Designing a minibinder against a bacterial transaldolase

The target, a bacterial transaldolase: MKSGSSVRLFIDSADREQWKRFGRTGLLYGATTNPLVFEREGVDAAQASKIELVSVARDLGFHELQFQITGLADPETAVAEFMAVFETWPEGVVAKVPFCEQTWEITRRLDSAVPLTFTTGFAATQAVLAKTLKARYLAPYYGRLLENRQNADKIVDYMRVICQPETRILLASLRSAAQVASLAARGHDTFTLAPAVLDDMLTNETSEAATAAFEEAAQRLGS

The starting binder, 92 residues long: GDDEDQAELEELLERLADGDLSVLEDLFDLLEKVEDPDIANAIRIALAYIQSGGFQNPKNQVEYMKQVMADYKVKNPKLKALLEKVVDSILR

Computed backbone of the complex, before any changes:
Amino acid sequence: MKSGSSVRLFIDSADREQWKRFGRTGLLYGATTNPLVFEREGVDAAQASKIELVSVARDLGFHELQFQITGLADPETAVAEFMAVFETWPEGVVAKVPFCEQTWEITRRLDSAVPLTFTTGFAATQAVLAKTLKARYLAPYYGRLLENRQNADKIVDYMRVICQPETRILLASLRSAAQVASLAARGHDTFTLAPAVLDDMLTNETSEAATAAFEEAAQRLGS
Amino acid sequence: GDDEDQAELEELLERLADGDLSVLEDLFDLLEKVEDPDIANAIRIALAYIQSGGFQNPKNQVEYMKQVMADYKVKNPKLKALLEKVVDSILR
């Protein structure tokens, strides 16, 4: 199956030092955030701080930076506050919205040019809604599906089939590098990963040992 | 009640810290019946620990589990200590 694009890896973090560390690999398409990520990492979530994060993401060459729209009880203010951040980088900022009652009012108020990620995906039927609204991403929480004793693989596979080619399934809540590999082998191509999962994917002790042996042989030959 | 549920979870976490993965089904069963959100979140951390068994490097698994514990924010000191014991077992 061809999506017409390469694999997209996101770092699930608002920590600009982690962005810099992993960004140097050239592997990251961008970063995703949410209020829990800001809180967990002790990162200021005020509008001015998010605008600073946009500047950092651009300097690192990220293609996208995703922020969740919050304050859903006041949709007009919530949209206005998000739009102030979006306007600093319209080409790269993506709006994340949850599946909840208030989301309808948020999406109606957003400029149609704002790309959307729907979060809190737990049911394959939500893929129909995300596609109807022309979302760029639908983000299911794979680890939470497993915790709920749901058939996580079936649900995310159905989401992908329903949403293609316009809407990517942005797999979140991945609990190991092995889960990333398993889902990629099933045809998934878009992941957002905790820093520790990325660390685990980037190194391998057997690979490092083999590399060291090759380098030693190369040195002997160059003499 | 909550006291019985906590006592059951404490026993399951002790077994998990000793490497007994057969607690998986009991953790699911307990999560379905428990009403205390703090106990429920402690169970979710234990389930995430079992799911994290696919890490190649145990040091990365520990760092991931610290993030999971920070996300769920279990407040009960006994449960928190037992969960830390479970995470500590990764390197031992």

The site was rich in charge. The binder's second helix lay against target Glu147 and Arg149, and its third reached Arg175. The following loop covered Ala196, Val197 and Asp200, while the fourth helix ran toward Arg40 and Glu39. All structures were computed, as was every verdict on whether a mutation helped, hurt or preserved binding; nothing was measured.

1. Consider isoleucine in place of both binder Phe28 and Tyr64, which greatly worsened predicted binding. Phe28, in helix 2, had rested on target Glu147 and Arg149. Tyr64, in helix 4, had hydrogen-bonded to target Arg175 and packed against Ala194 and Val197. No reliable complex emerged, perhaps because isoleucine lacks tyrosine's reach and hydroxyl.

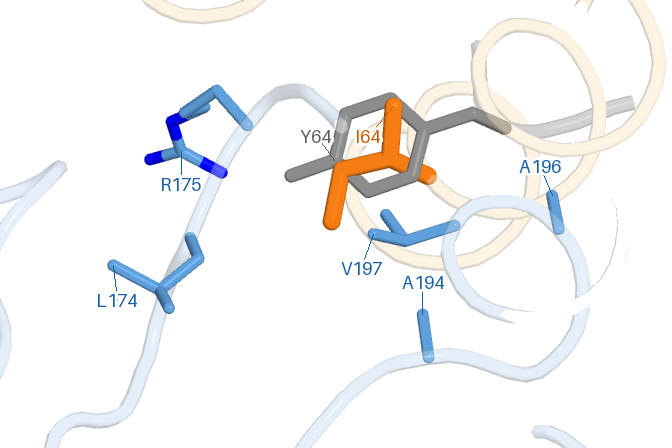
Isoleucine in place of Tyr64, overlaid on the earlier pose near target Arg175, Ala194 and Val197, with the old side chain gray, the new one orange and target residues blue. These views use one predicted model apiece and draw its polar contacts as dashes; only those that persist from model to model count as bonds in the text.

2. Lysine in place of binder Gln56 and phenylalanine in place of Glu63, compared with the running best, produced about equivalent predicted binding. Loop residue 56 lost its side-chain contacts with target Asp200 and Asn204 but kept its backbone hydrogen bond to Asp200. Position 63, in helix 4, still only grazed target Ala196. New hydrogen bonds from binder Asn60 and Tyr64 may have compensated. Neither mutation was kept.

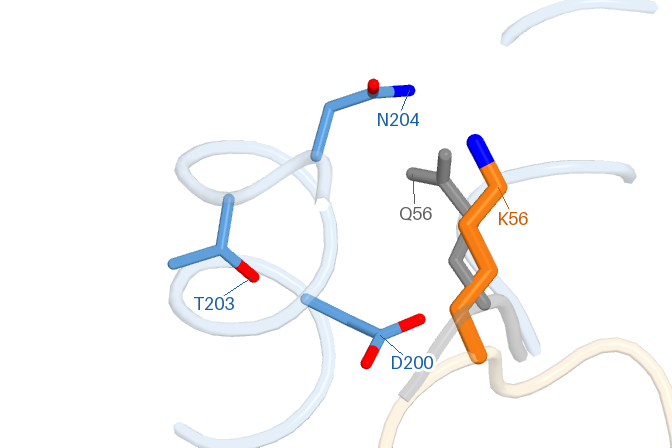
Lysine in place of Gln56, with target Asp200, Thr203 and Asn204.

3. Our calculations indicated that alanine in place of binder Gly54 and aspartate in place of Glu63 disfavored complex formation. Both positions only brushed the target, before and after, so the contacts explained little. Possibly the loop needed glycine's backbone freedom.

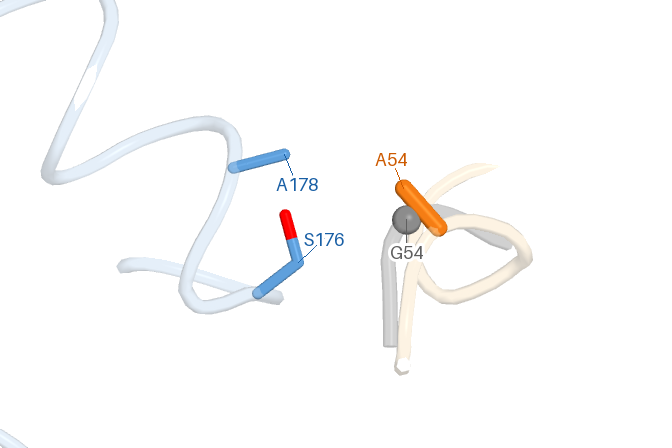
Alanine in place of Gly54, beside target Ser176 and Ala178.

4. With tryptophan in place of binder Glu25 and arginine in place of Phe55, the complex was predicted to form far less readily. Glu25, in helix 2, had formed a salt bridge with target Arg149, and the loop's Phe55 had covered target Ser176, Ala196, Val197 and Asp200. The variant found no dependable pose. Losing the ion pair or putting charge on a partly hydrophobic patch could each have been responsible.

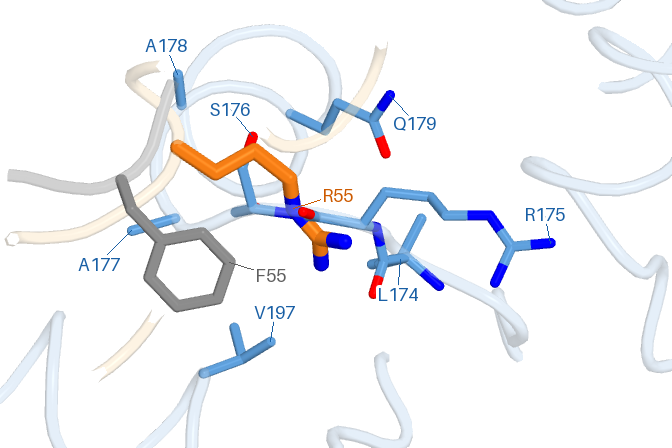
Arginine in place of Phe55, overlaid on the earlier pose near target Arg175, Ser176 and Val197.

5. Aspartate in place of binder Glu25 and phenylalanine in place of Leu31, versus the running best: roughly equivalent by prediction. The shorter acid retained the salt bridge to target Arg149, suggesting that charge mattered more than length. Its helix 2 neighbor Phe31 only skimmed target Glu147 and Asn148. The starting design remained the running best.

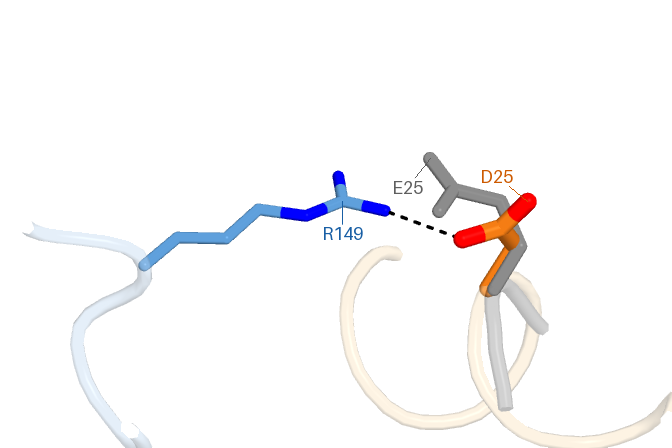
Aspartate in place of Glu25, with target Arg149.

6. Under histidine in place of binder Ala48 and tryptophan in place of Gln51, the modelled interface became weaker. Both original helix 3 residues had lain against target Arg175, and Gln51 had also hydrogen-bonded to the backbone of Gly143. The new placement was uncertain; the two rings may have crowded this spot.

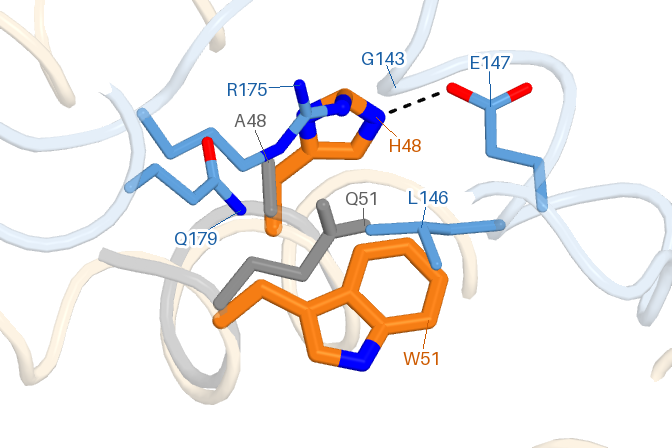
Histidine in place of Ala48 and tryptophan in place of Gln51, near target Gly143, Leu146 and Arg175.

7. Consider aspartate in place of binder Phe28 and tyrosine in place of Gln56, which sharply worsened predicted binding and left no trustworthy pose. Aspartate would have brought a negative charge beside target Glu147, with little surface for packing. Tyrosine may have been too bulky where glutamine had bonded to target Asp200 and Asn204.

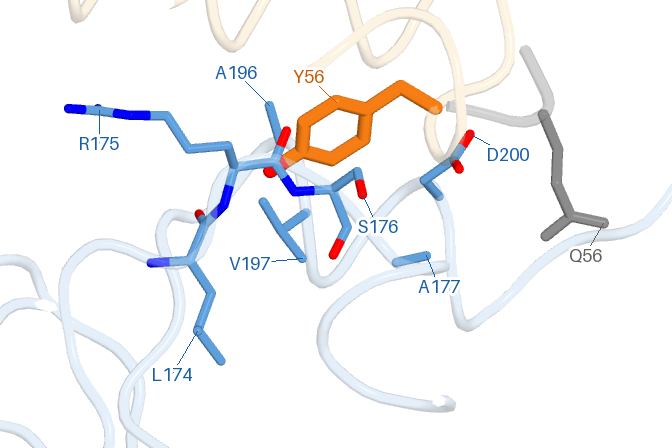
Tyrosine in place of Gln56, overlaid on the earlier pose near target Ser176, Val197 and Asp200.

8. Methionine in place of binder Tyr64 and phenylalanine in place of Tyr72, compared with the running best, produced much looser predicted binding. These tyrosines of helix 4 had hydrogen-bonded to target Arg175 and Glu147, respectively. The complex could not be placed reliably, plausibly because both hydroxyls were gone.

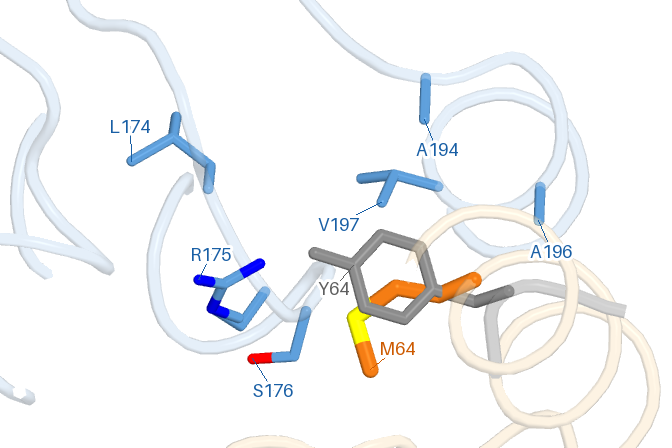
Methionine in place of Tyr64, overlaid on the earlier pose near target Arg175, Ala194 and Val197.

9. Our calculations indicated that leucine in place of binder Phe28 and methionine in place of Gln67 favored complex formation. Leu28 still packed against target Glu147 and Arg149, and binder Glu25 gained a hydrogen bond to Arg149. Met67, in helix 4, kept its contact with target Arg40 and also reached Ala194, which should suit a flexible nonpolar chain. Both mutations were carried forward in the new running best.

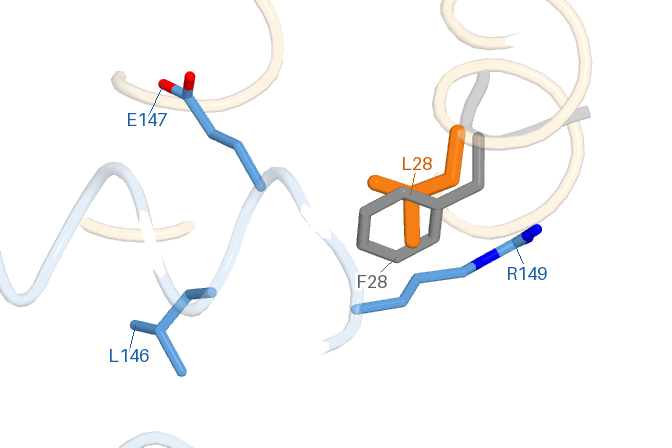
Leucine in place of Phe28, with target Leu146, Glu147 and Arg149.

10. With valine in place of binder Arg44 and glutamate in place of Gln56, the complex was expected to form far less readily, and its geometry was unresolved. Arg44, in helix 3, had packed against target Glu147, which valine might not reach. Glutamate would have faced target Asp200 and probably been repelled, unlike the lysine tolerated earlier.

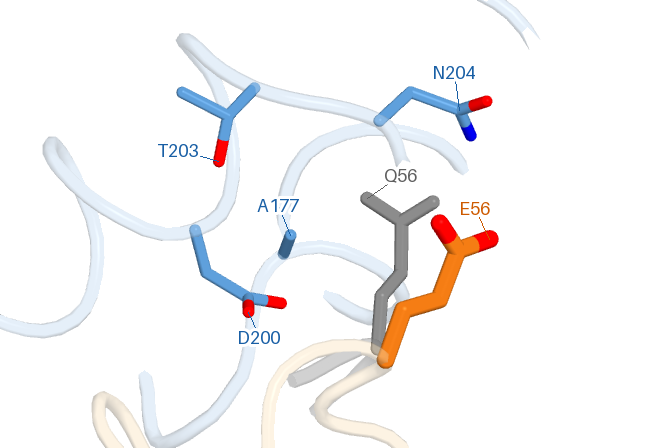
Glutamate in place of Gln56, overlaid on the earlier pose near target Asp200 and Asn204.

11. Arginine in place of binder Asn41 and lysine in place of Gly53, versus the running best: stronger by prediction. Neither helix 3 position touched the target consistently, before or after. Binder Gln51 traded a hydrogen bond to target Arg175 for bonds to Gln179 and the Gly143 backbone. Any benefit was presumably indirect, perhaps through a steadier helix. This variant became the running best.

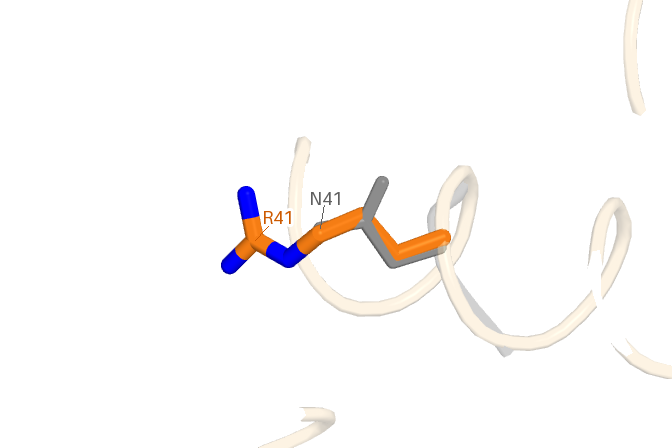
Arginine in place of Asn41, with no target residue close enough to draw.

12. Under lysine in place of binder Ala48 and tyrosine in place of Gly54, the modelled interface became much weaker, with no credible arrangement of the chains. Lysine would have put a long, positive side chain against target Arg175. Tyrosine may have distorted the loop where glycine had just skirted target Ser176 and Ala178.

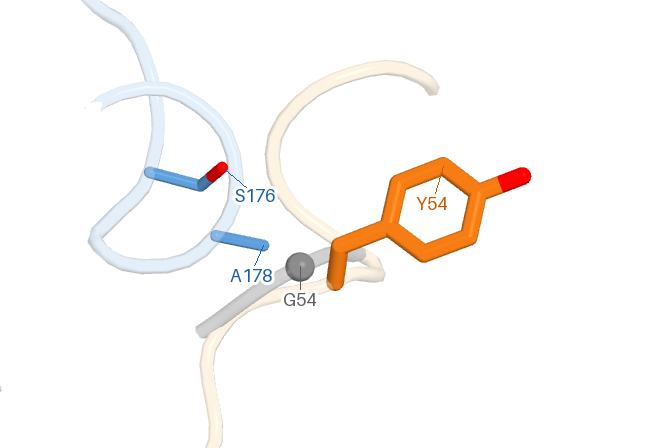
Tyrosine in place of Gly54, overlaid on the earlier pose beside target Ser176 and Ala178.

13. Consider tryptophan in place of both binder Ala48 and Gly54, which severely worsened predicted binding. Again the pose was unreliable. Since uncharged replacements also fared poorly, lack of room near target Arg175 and Ser176 seemed a likelier explanation than charge alone.

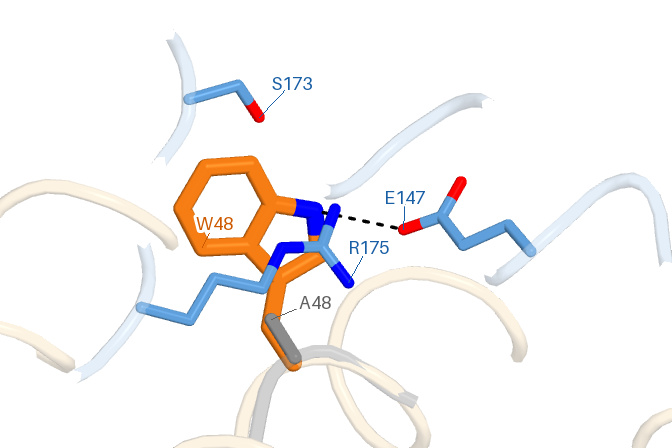
Tryptophan in place of Ala48, near target Glu147, Ser173 and Arg175.

14. Proline in place of binder Ala48 and arginine in place of Lys73, compared with the running best, produced far looser predicted binding and no well-defined complex. Lys73, in the loop after helix 4, had formed a salt bridge with target Glu39, which arginine could in principle preserve. Proline was the likelier cause, since it can disrupt the helix that faced target Arg175.

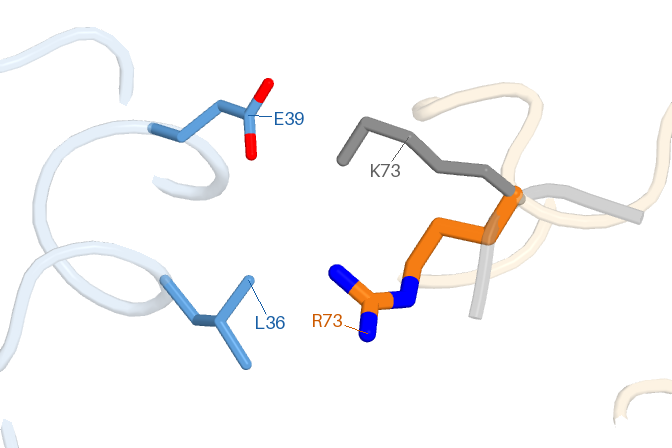
Arginine in place of Lys73, overlaid on the earlier pose near target Leu36 and Glu39.

15. Our calculations indicated that histidine in place of binder Leu28 and isoleucine in place of Val87 favored complex formation. His28 kept the packing against target Glu147 and Arg149 and added hydrogen bonds to Arg149 and the Glu147 backbone, as a polar ring can. Binder Gln51 and Tyr64 also regained hydrogen bonds to target Arg175. Position 87, in helix 5, stayed clear of the target, though it may have contributed indirectly. Both mutations joined the running best.

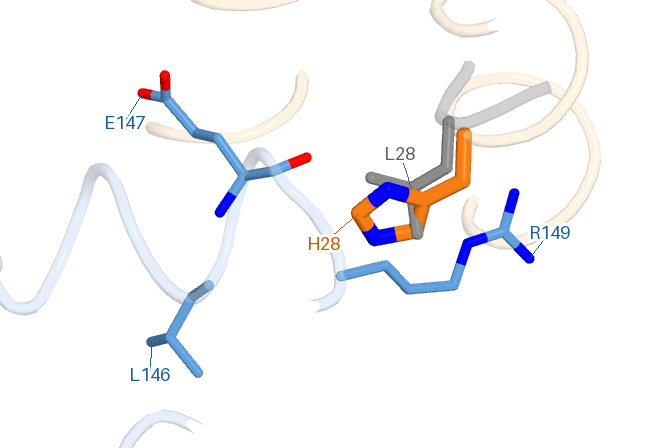
Histidine in place of Leu28, with target Leu146, Glu147 and Arg149.

16. With lysine in place of binder Glu32 and valine in place of Phe55, the complex was predicted to form far less readily. In helix 2, a salt bridge to target Arg149 became a close approach of two positive charges. Valine still touched target Ser176 and Asp200 but no longer reached Ala196 or Val197. Both losses probably counted.

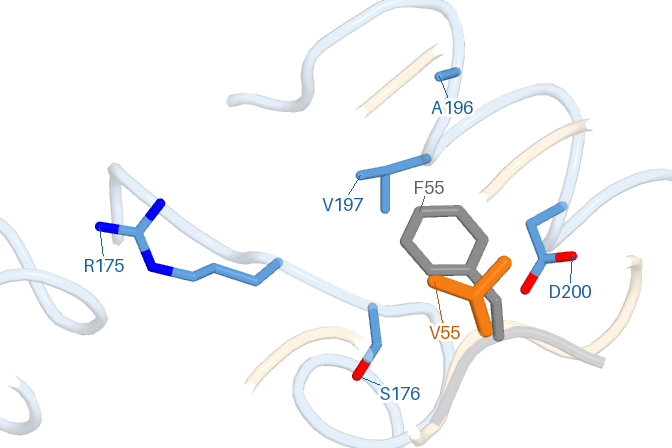
Valine in place of Phe55, near target Ser176, Ala196, Val197 and Asp200.

The best design overall was variant 15, carrying His28, Arg41, Lys53, Met67 and Ile87. It was predicted to bind far better than the start, with a confidently modelled interface.

Its sequence: GDDEDQAELEELLERLADGDLSVLEDLHDLLEKVEDPDIARAIRIALAYIQSKGFQNPKNQVEYMKMVMADYKVKNPKLKALLEKVIDSILR

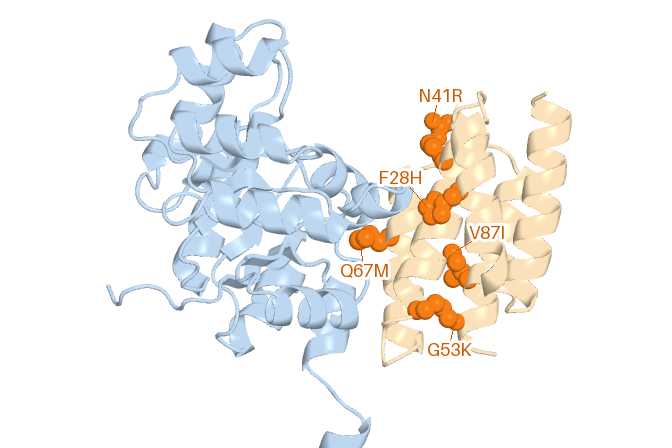
The final complex, with the target pale blue, the binder pale orange and side chains that differ from the start as orange spheres.

Because mutations came in pairs, the lessons for individual positions remained inferences. Around target Arg149 and Glu147, the predictions favored acids at binder positions 25, 29 and 32, with a residue able to pack and hydrogen-bond, such as histidine, at 28. Near target Arg175 they favored a small Ala48, the polar Gln51 and the tyrosines at 64 and 72. The patch at target Ala196 and Val197 suited the large hydrophobic Phe55, preceded by glycine, while binder Gln56, Asn57 and Asn60 held Asp200 through hydrogen bonds. Binder Met67 packed on target Ala194 and Arg40, and Arg44, Asp71 and Lys73 paired with target Glu147, Arg40 and Glu39, respectively.

The predictions argued against bulk or proline at binder position 48, any side chain at 54, a small or charged residue at 55, and removing the tyrosine hydroxyls. They also disfavored matching the target's local charge, whether with a base at 32 or an acid at 28 or 56.